# Fitting a helical minibinder to a mixed surface on CoaBC

This site on CoaBC, a bifunctional coenzyme A biosynthesis protein from Actinomycetes, mixes aromatic and small aliphatic side chains with amides and carboxylates. A binder has to cover the greasy parts without stripping water from polar groups that it cannot pair. All structures and outcomes below are model predictions, so experiments could tell a different story.

Target: MSYDYILHVSDVARWPAALSNLGNLTQLGLAHGIVVIVNGTGVYALQGANDWTAQMEAAARAGVDFFACARSLANHEFVDGTLPEWLGQVPAAIPAIREWTKDGATYIKP

Starting 68-residue minibinder: NNFDFDPDDEESVRRMKEIMRKIYEENGVVDPKFWSKVFKYFLKNGAPLQTIAAVLDQFLEEIEEEEQ

A model of the two together, with the target as the first chain:
């Protein structure tokens, strides 16, 4: 599997910019080449249904892949228990990014 | 907790920062899961996602700077 773009959200305050980038890229028909990787405080936005997860879900339906760092998720006690079905996990964000860049993906931190 | 947020009211933002400050001072440096709960608290009490995120990010920067 190869991606064209990696969007790395490690700070919760950067979600508006990341979501704007996703909207623009999906409008250009580029969704299937995008992976979003979330760690750090970026995972705070993944708590339950909200306006931002609705936008993430729309992007996922367009073909964007989403992953969160399993360690970050565990640190935040997602006790309400249900991660969105569109959200995958990786053991750690940085090694995943490295593998994707080896396959040609452009790294973007919005 | 009866926190009514008004995005056009500087007082609501100031009170959010004051609450974060009290939590920090009472608990010292706390792990990420604690601040995730603080984020969730404000969301449940009607604060907009973007406001919580911006204020929390600013607050966390401030405490890092103070600890240098």
């Amino acid at each position: 599997m190869s991606y064209d773009y990696i969007l790395h959200v490690s700070d919760v305050a950067r979600w508006p910019a990341a979501l704007s980038n996703l909207g623009n890229l999906t409008q250009l028909g580029l969704a299937h080449g995008i992976v979003v990787i979330v760690n750090g405080t970026g995972v705070y936005a993944l708590q339950g249904a909200n306006d931002w997860t609705a936008q993430m879900e729309a992007a996922a339906r367009a073909g964007v892949d989403f992953f969160a760092c399993a360690r970050s998720l565990a640190n935040h006690e997602f006790v309400d228990g249900t991660l969105p079905e569109w959200l995958g996990q990786v053991p750690a964000a940085i090694p995943a990014i490295r593998e994707w860049t080896k396959d040609g993906a452009t790294y973007i931190k919005p | 907790n009866n926190f009514d947020f008004d995005p056009d009211d500087e007082e609501s933002v100031r009170r959010m920062k004051e609450i974060m400050r009290k939590i920090y001072e009472e608990n010292g440096v706390v792990d990420p899961k604690f601040w995730s709960k603080v984020f969730k608290y404000f969301l449940k009490n009607g604060a907009p996602l973007q406001t919580i995120a911006a204020v929390l990010d600013q607050f966390l920067e401030e405490i890092e700077e103070e600890e240098q």

Initially, binder helix 2 sets Trp35, Ser36 and Phe39 against target Tyr44, while its Lys37 forms a salt bridge with target Glu77. Helix 3 brings Leu49 and Ala53 to target Trp52. Every replacement is in the binder, and each variant is built from and compared with the working design, meaning the best so far.

## Variant 1: Lys33→Arg, Ser36→Glu, Phe39→Leu

Applied together, these replacements are predicted to be highly detrimental to binding. Binder Ser36 originally hydrogen-bonds to target Gln47, and binder Phe39 covers target Val12 and Tyr44. Glutamate may crowd the first spot and leucine underfill the second, but the variant has no reliable placement to check. The starting design stays.

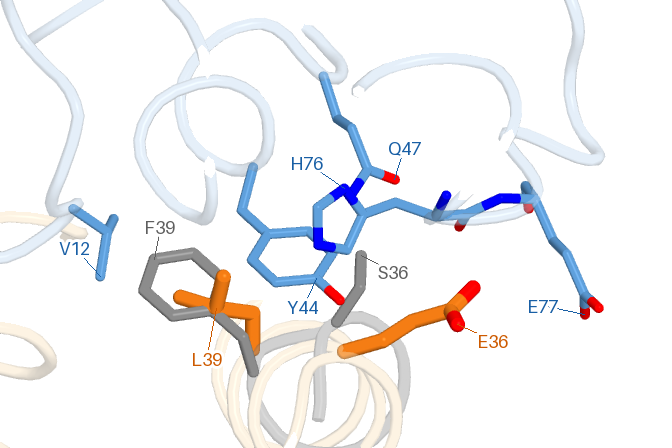
Ser36→Glu and Phe39→Leu near target Val12, Tyr44 and Gln47, with old side chains gray, new ones orange and target residues blue. Here and below, any dashes link polar atoms that lie close in one sampled model; the text follows the consensus of the predictions, so the two can differ.

## Variant 2: Lys33→Arg, Gln50→Pro, Ala54→Leu

With these replacements, the modelled complex forms more readily. Binder position 50 trades target Pro16 for Trp52, plausibly because a proline ring sits well against an indole. Binder Arg33 keeps only target Asn75, losing lysine's other contacts and backbone hydrogen bond, and position 54 still just grazes target Ala13. Credit cannot be divided, and all three enter the working design.

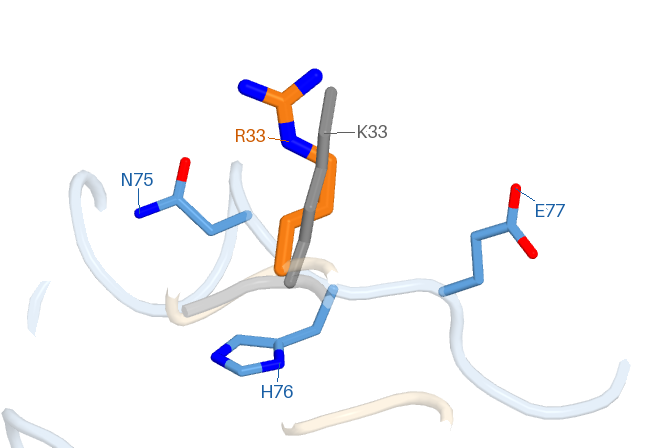
Lys33→Arg beside target Asn75, His76 and Glu77.

## Variant 3: Glu10→Pro, Arg33→Lys, Lys37→Arg, Pro50→Gln

Against the working design, this variant ranks lower for predicted binding and is dropped. Binder Gln50 only brushes target Pro16 and Trp52, and binder Pro32 loses its backbone hydrogen bond to target Tyr44. Either change could matter, as could a proline disturbing helix 1 away from the interface.

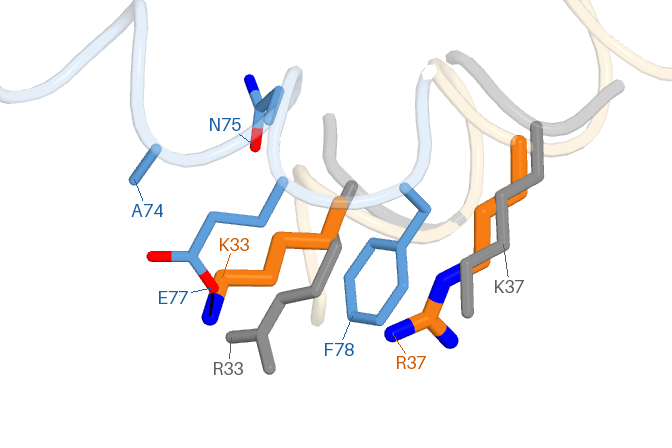
Arg33→Lys and Lys37→Arg near target Asn75 and Glu77.

## Variant 4: Asp8→Phe, Arg33→Lys, Phe39→Met, Ala53→Val

This set is predicted to harm binding severely, and it is rejected. Binder Ala53 nestles among target Val12, Ala13 and Trp52, where valine may be too bulky, while methionine removes a ring from beside target Tyr44. Without a dependable model of the complex, both explanations remain guesses.

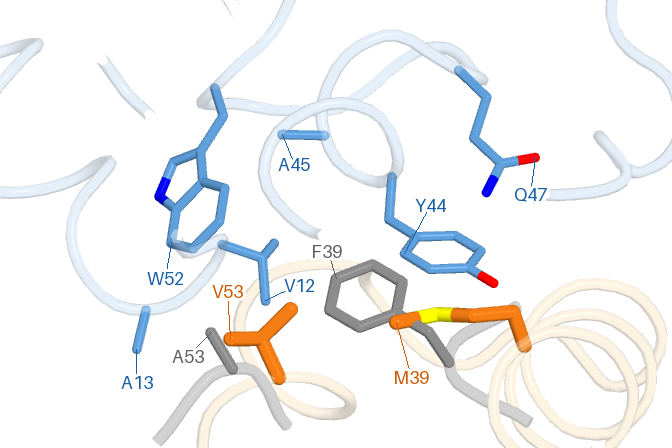
Ala53→Val and Phe39→Met with target Val12, Ala13, Tyr44 and Trp52.

## Variant 5: Arg33→Gln, Phe39→Ile, Leu43→His, Leu56→Val

After these replacements, the complex is expected to form far less readily. The binder shifts: position 33 leaves target Asn75, position 39 leaves target Val12, and position 56 leaves target Tyr44. Backbone hydrogen bonds to target Tyr44 and Gln47 also disappear. New contacts, including binder His43 against target Val79, apparently cannot compensate, so nothing is kept.

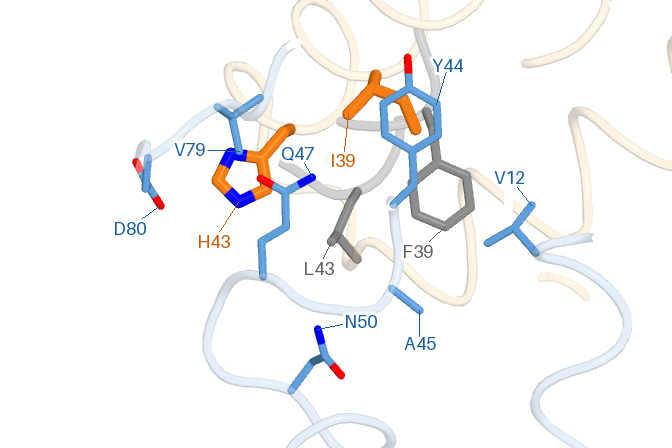
Phe39→Ile and Leu43→His with target Val12, Tyr44 and Val79.

## Variant 6: Ser36→Ile

Compared with the working design, Ser36→Ile ranks far lower for computed binding and is discarded. Serine lies against target Tyr44 and hydrogen-bonds to target Gln47. Isoleucine adds bulk and lacks the hydroxyl, which probably conflicts with the current binding arrangement, although its own contacts are unresolved.

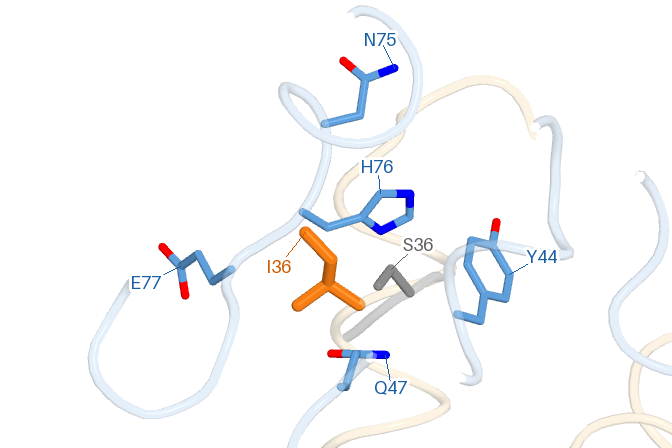
Ser36→Ile laid onto the earlier design's pose, near target Tyr44 and Gln47.

## Variant 7: Pro32→Lys, Ser36→Val, Pro50→Ile

In this binder, the combination is predicted to be very damaging to binding. It alters residues that hydrogen-bond to target Tyr44 and Gln47 and removes the proline resting on target Trp52. No trustworthy bound structure emerges to single out a culprit, and the working design stands.

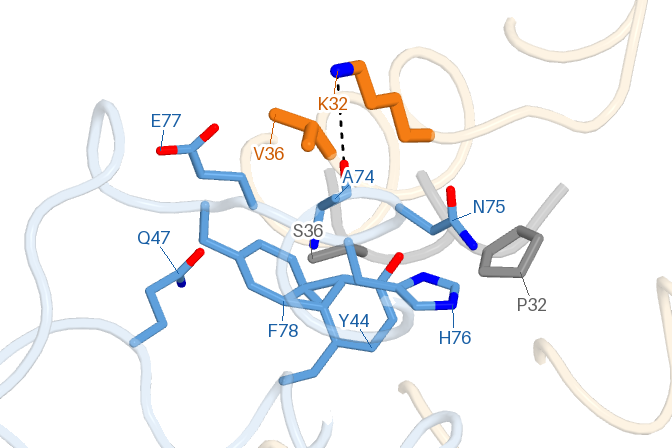
Ser36→Val and Pro32→Lys near target Tyr44, Gln47 and His76.

## Variant 8: Lys37→Asn, Phe39→Tyr, Leu49→Phe

With this trio, the modelled complex forms much less readily, and none is retained. Binder Leu49 fits along target Asn50, Asp51 and Trp52, where a rigid ring may lack room. Tyrosine could also push a hydroxyl toward nonpolar target Val12. The new geometry is too uncertain to test either idea.

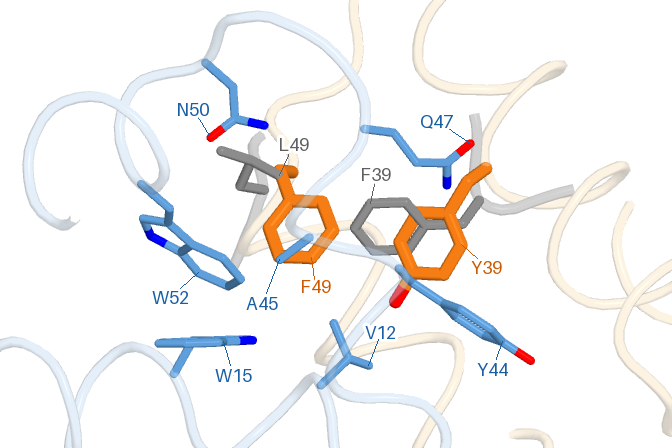
Leu49→Phe and Phe39→Tyr overlaid on the earlier pose, with target Val12, Tyr44, Asn50 and Trp52.

## Variant 9: Pro32→Ile, Leu43→Phe, Ala53→Gly

This variant falls far below the working design in predicted binding and is set aside. Glycine deletes the methyl group facing target Val12, Ala13 and Trp52 and tends to loosen helices. That is only one candidate cause, since the binder finds no convincing position and two other residues change.

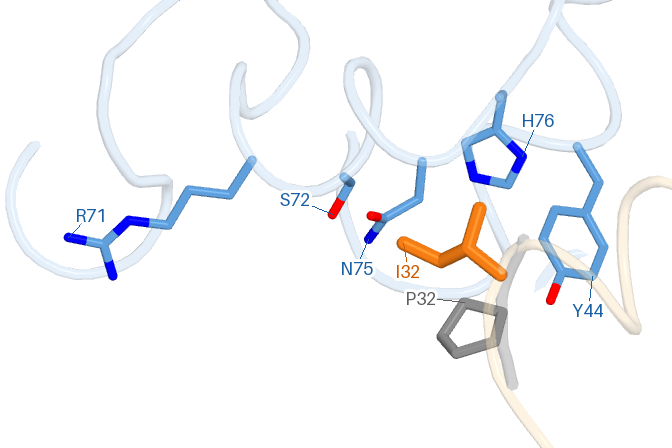
Pro32→Ile placed on the earlier pose, near target Tyr44, Asn75 and His76.

## Variant 10: Leu43→Phe

On its own, Leu43→Phe is predicted to be strongly detrimental to binding, so it could also account for the previous result. Leucine merely skims target Asn50, and phenylalanine cannot be placed reliably. The contacts do not explain so large a loss. Leucine stays.

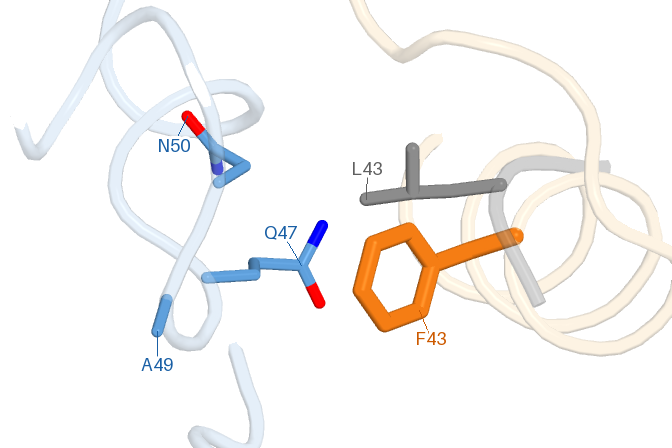
Leu43→Phe overlaid on the earlier pose, beside target Gln47, Ala49 and Asn50.

## Variant 11: Trp35→Met

Upon Trp35→Met, the complex is expected to form far less readily. The indole of binder Trp35 leans on target Tyr44, and a slim, flexible methionine presumably cannot supply the same broad surface. The variant's orientation is uncertain, and tryptophan remains.

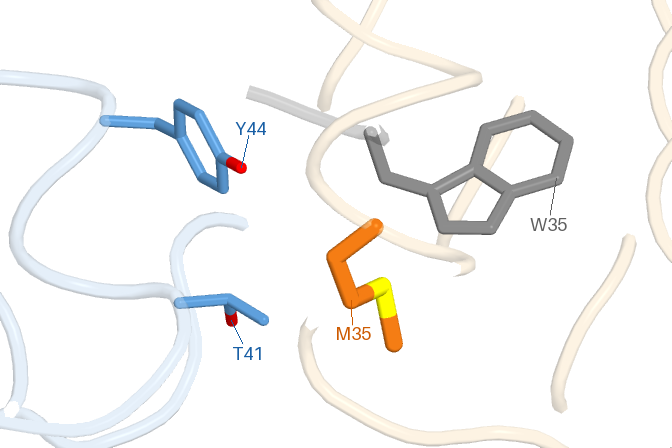
Trp35→Met beside target Thr41 and Tyr44.

## Variant 12: Leu43→Glu

Benchmarked against the working design, Leu43→Glu ranks far lower for predicted binding and is rejected. Again there is no credible bound arrangement, and leucine's faint contact with target Asn50 explains little. Perhaps this position tolerates neither charge nor aromatic bulk.

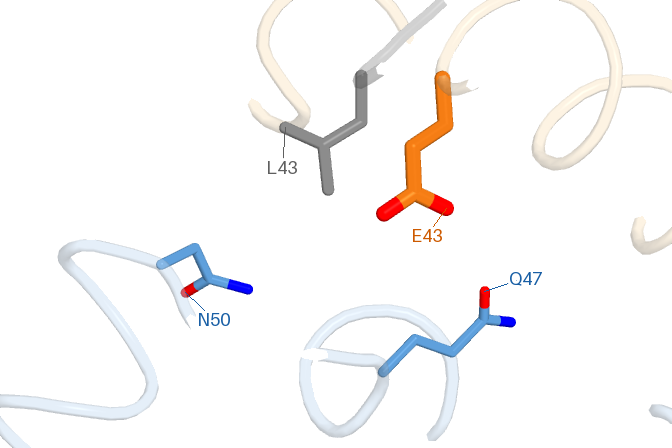
Leu43→Glu near target Gln47 and Asn50.

## Variant 13: Leu49→Ile

Applied to this binder, Leu49→Ile is predicted to benefit binding, and it joins the working design. Position 49 exchanges target Asp51 and Trp52 for Gln47 while keeping Asn50. Moving the side chain's branch nearer the backbone seems to favor a different seating of the whole binder.

In the shifted pose, binder Trp35 also reaches target Val12 and Thr41, which may explain the gain. The backbone hydrogen bond of binder Ser36 switches from target Gln47 to Tyr44, and binder Arg33 leaves target Asn75.

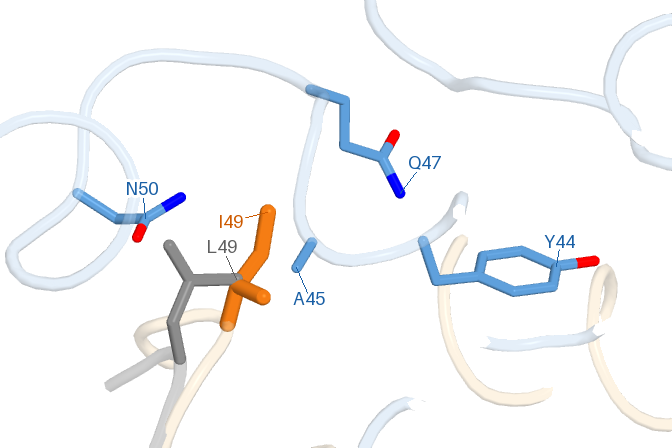
Leu49→Ile with the old binder laid onto the new pose, near target Ala45, Gln47 and Asn50.

## Variant 14: Ser36→Ala, Phe39→Tyr, Lys40→Phe, Leu54→His

With these four replacements, the computed complex forms much less readily, and all are dropped. In the working design, binder Lys40 now forms a salt bridge with target Glu77, and binder Leu54 touches target Trp52. Removing that charge and making position 54 more polar are plausible costs, though the variant's contacts cannot be assigned.

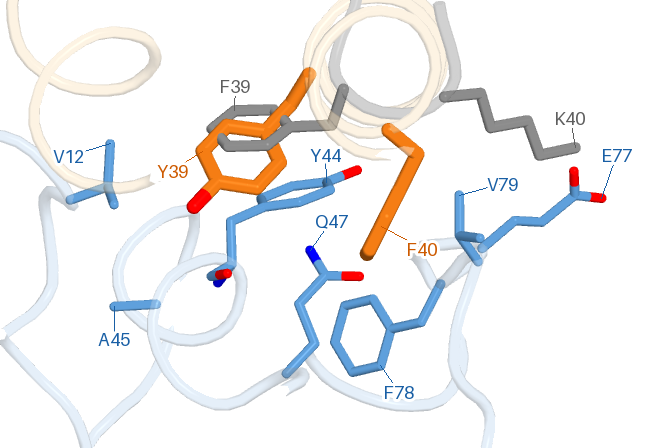
Phe39→Tyr and Lys40→Phe laid onto the earlier pose, with target Tyr44, Glu77 and Val79.

## Variant 15: Trp35→Tyr, Ser36→Val, Leu54→Ala, Glu61→Lys

Relative to the working design, this variant ranks lower for modelled binding and is not kept. Binder Tyr35 misses target Val12, and binder Ala54 falls short of target Trp52. These losses may outweigh the contact that binder Val36 gains with target Glu77. Binder position 61 stays off the interface.

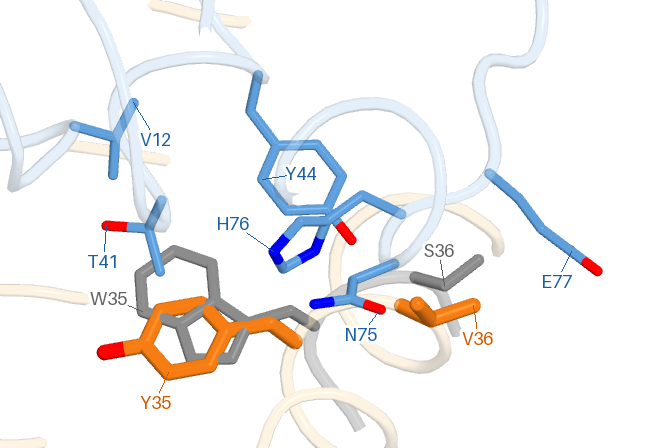
Trp35→Tyr and Ser36→Val with target Val12, Thr41, Tyr44 and Glu77.

## Variant 16: Glu26→Asp, Pro32→Asp, Ser36→Val, Leu43→Thr

Together, these replacements are predicted to help binding, and all four carry forward. Binder Val36 keeps the backbone hydrogen bond to target Tyr44 and adds contact with target His76 and Glu77. Binder Asp32 meets target His76 as proline does, possibly with added electrostatic attraction. Binder Thr43 gives up target Val79 and just brushes target Gln47, while position 26 has no lasting contact.

No replacement is isolated here. Still, the shifted pose already lacks serine's hydrogen bonds to target Gln47, which may make a branched residue more acceptable than in variants 6 and 7.

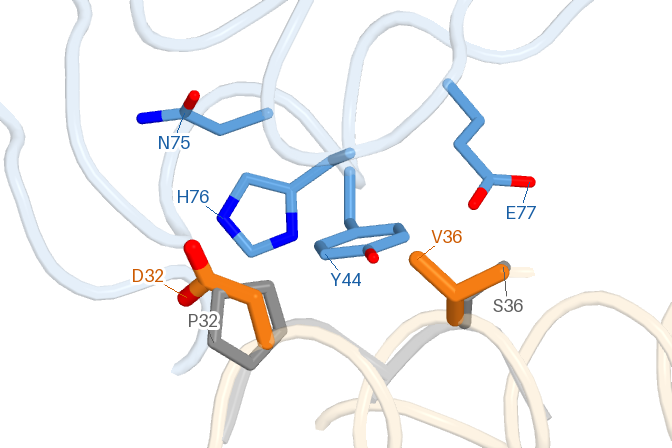
Ser36→Val and Pro32→Asp beside target Tyr44, His76 and Glu77.

## Variant 17: Trp35→Tyr

Upon Trp35→Tyr alone, the modelled complex forms less readily, so tryptophan stays. The smaller ring holds target Thr41 and Tyr44 but loses Val12. Binder Phe39 picks up that valine, apparently without making up the difference, and binder Ile49 slips off target Asn50.

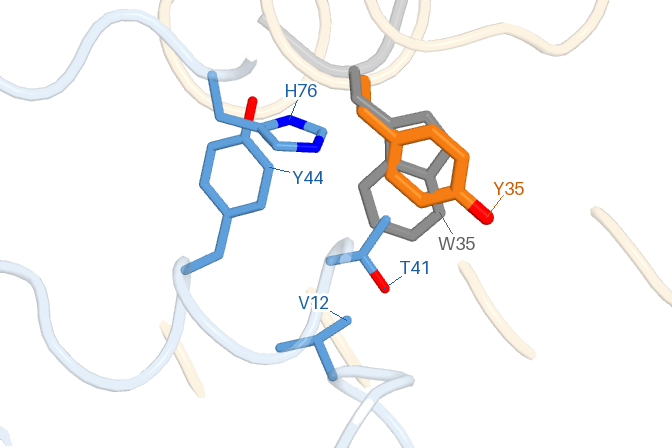
Trp35→Tyr among target Val12, Thr41 and Tyr44.

## Variant 18: Arg33→Lys, Trp35→His, Glu65→Ala

Set against the working design, this variant ranks lower for predicted binding and is discarded. Binder positions 33 and 65 have no persistent target contact, so suspicion falls on histidine, which cannot reach target Val12. Helix 3 also loses the contacts of its Ile49 with target Asn50 and its Leu54 with target Trp52.

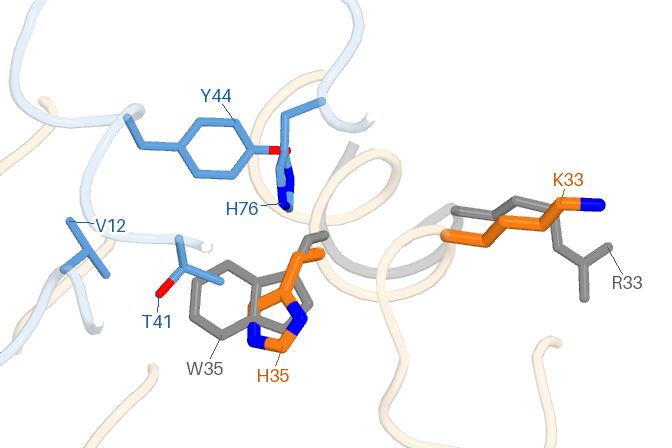
Trp35→His and Arg33→Lys with target Val12, Thr41, Tyr44 and His76.

## Variant 19: Asp8→Asn, Val29→Thr, Trp35→His

This combination is predicted to be severely detrimental to binding and is rejected. Binder His35 retains only target Thr41, losing Val12 and Tyr44, and binder Ile49 again leaves target Asn50. Neither loop replacement contacts the target steadily, though either might affect how helix 2 sits.

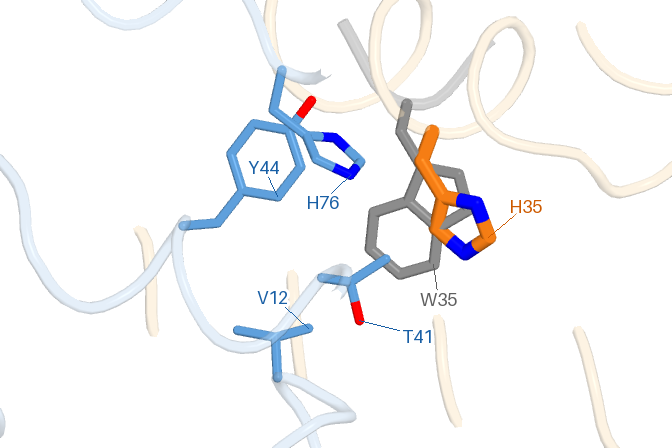
Trp35→His near target Val12, Thr41 and Tyr44.

## What this target wants from a binder

The best design overall is variant 16, whose predicted binding is far better than the starting design's. It carries Glu26→Asp, Pro32→Asp, Lys33→Arg, Ser36→Val, Leu43→Thr, Leu49→Ile, Gln50→Pro and Ala54→Leu, and its interface is modelled with confidence.

Final sequence: NNFDFDPDDEESVRRMKEIMRKIYEDNGVVDDRFWVKVFKYFTKNGAPIPTIALVLDQFLEEIEEEEQ

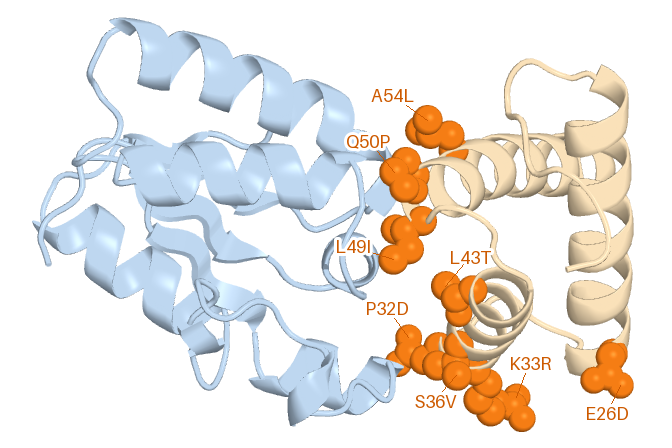
The whole final complex, with the target pale blue, the binder pale orange and side chains that differ from the start as orange spheres.

On binder helix 2, the predictions most clearly favor a large aromatic at position 35, with tryptophan spanning target Val12, Thr41 and Tyr44. The favored design also sets Phe39 against target Tyr44, pairs cationic Lys40 with target Glu77, and places Asp32 and compact Val36 against target His76.

On binder helix 3, they favor nonpolar residues: Ile49 along target Ala45, Gln47 and Asn50, with binder Pro50, Ala53 and Leu54 around target Trp52. Among all these choices, only Trp35 and Ile49 are directly supported by single replacements.

The predictions argue against shrinking binder Trp35 and, at least in the earlier pose, against isoleucine at 36 and phenylalanine or glutamate at 43. Every variant that alters binder Phe39, Lys40 or Ala53 also fares far worse, though always alongside other changes. Because a small replacement can reseat the binder, these preferences are worth rechecking whenever the pose moves.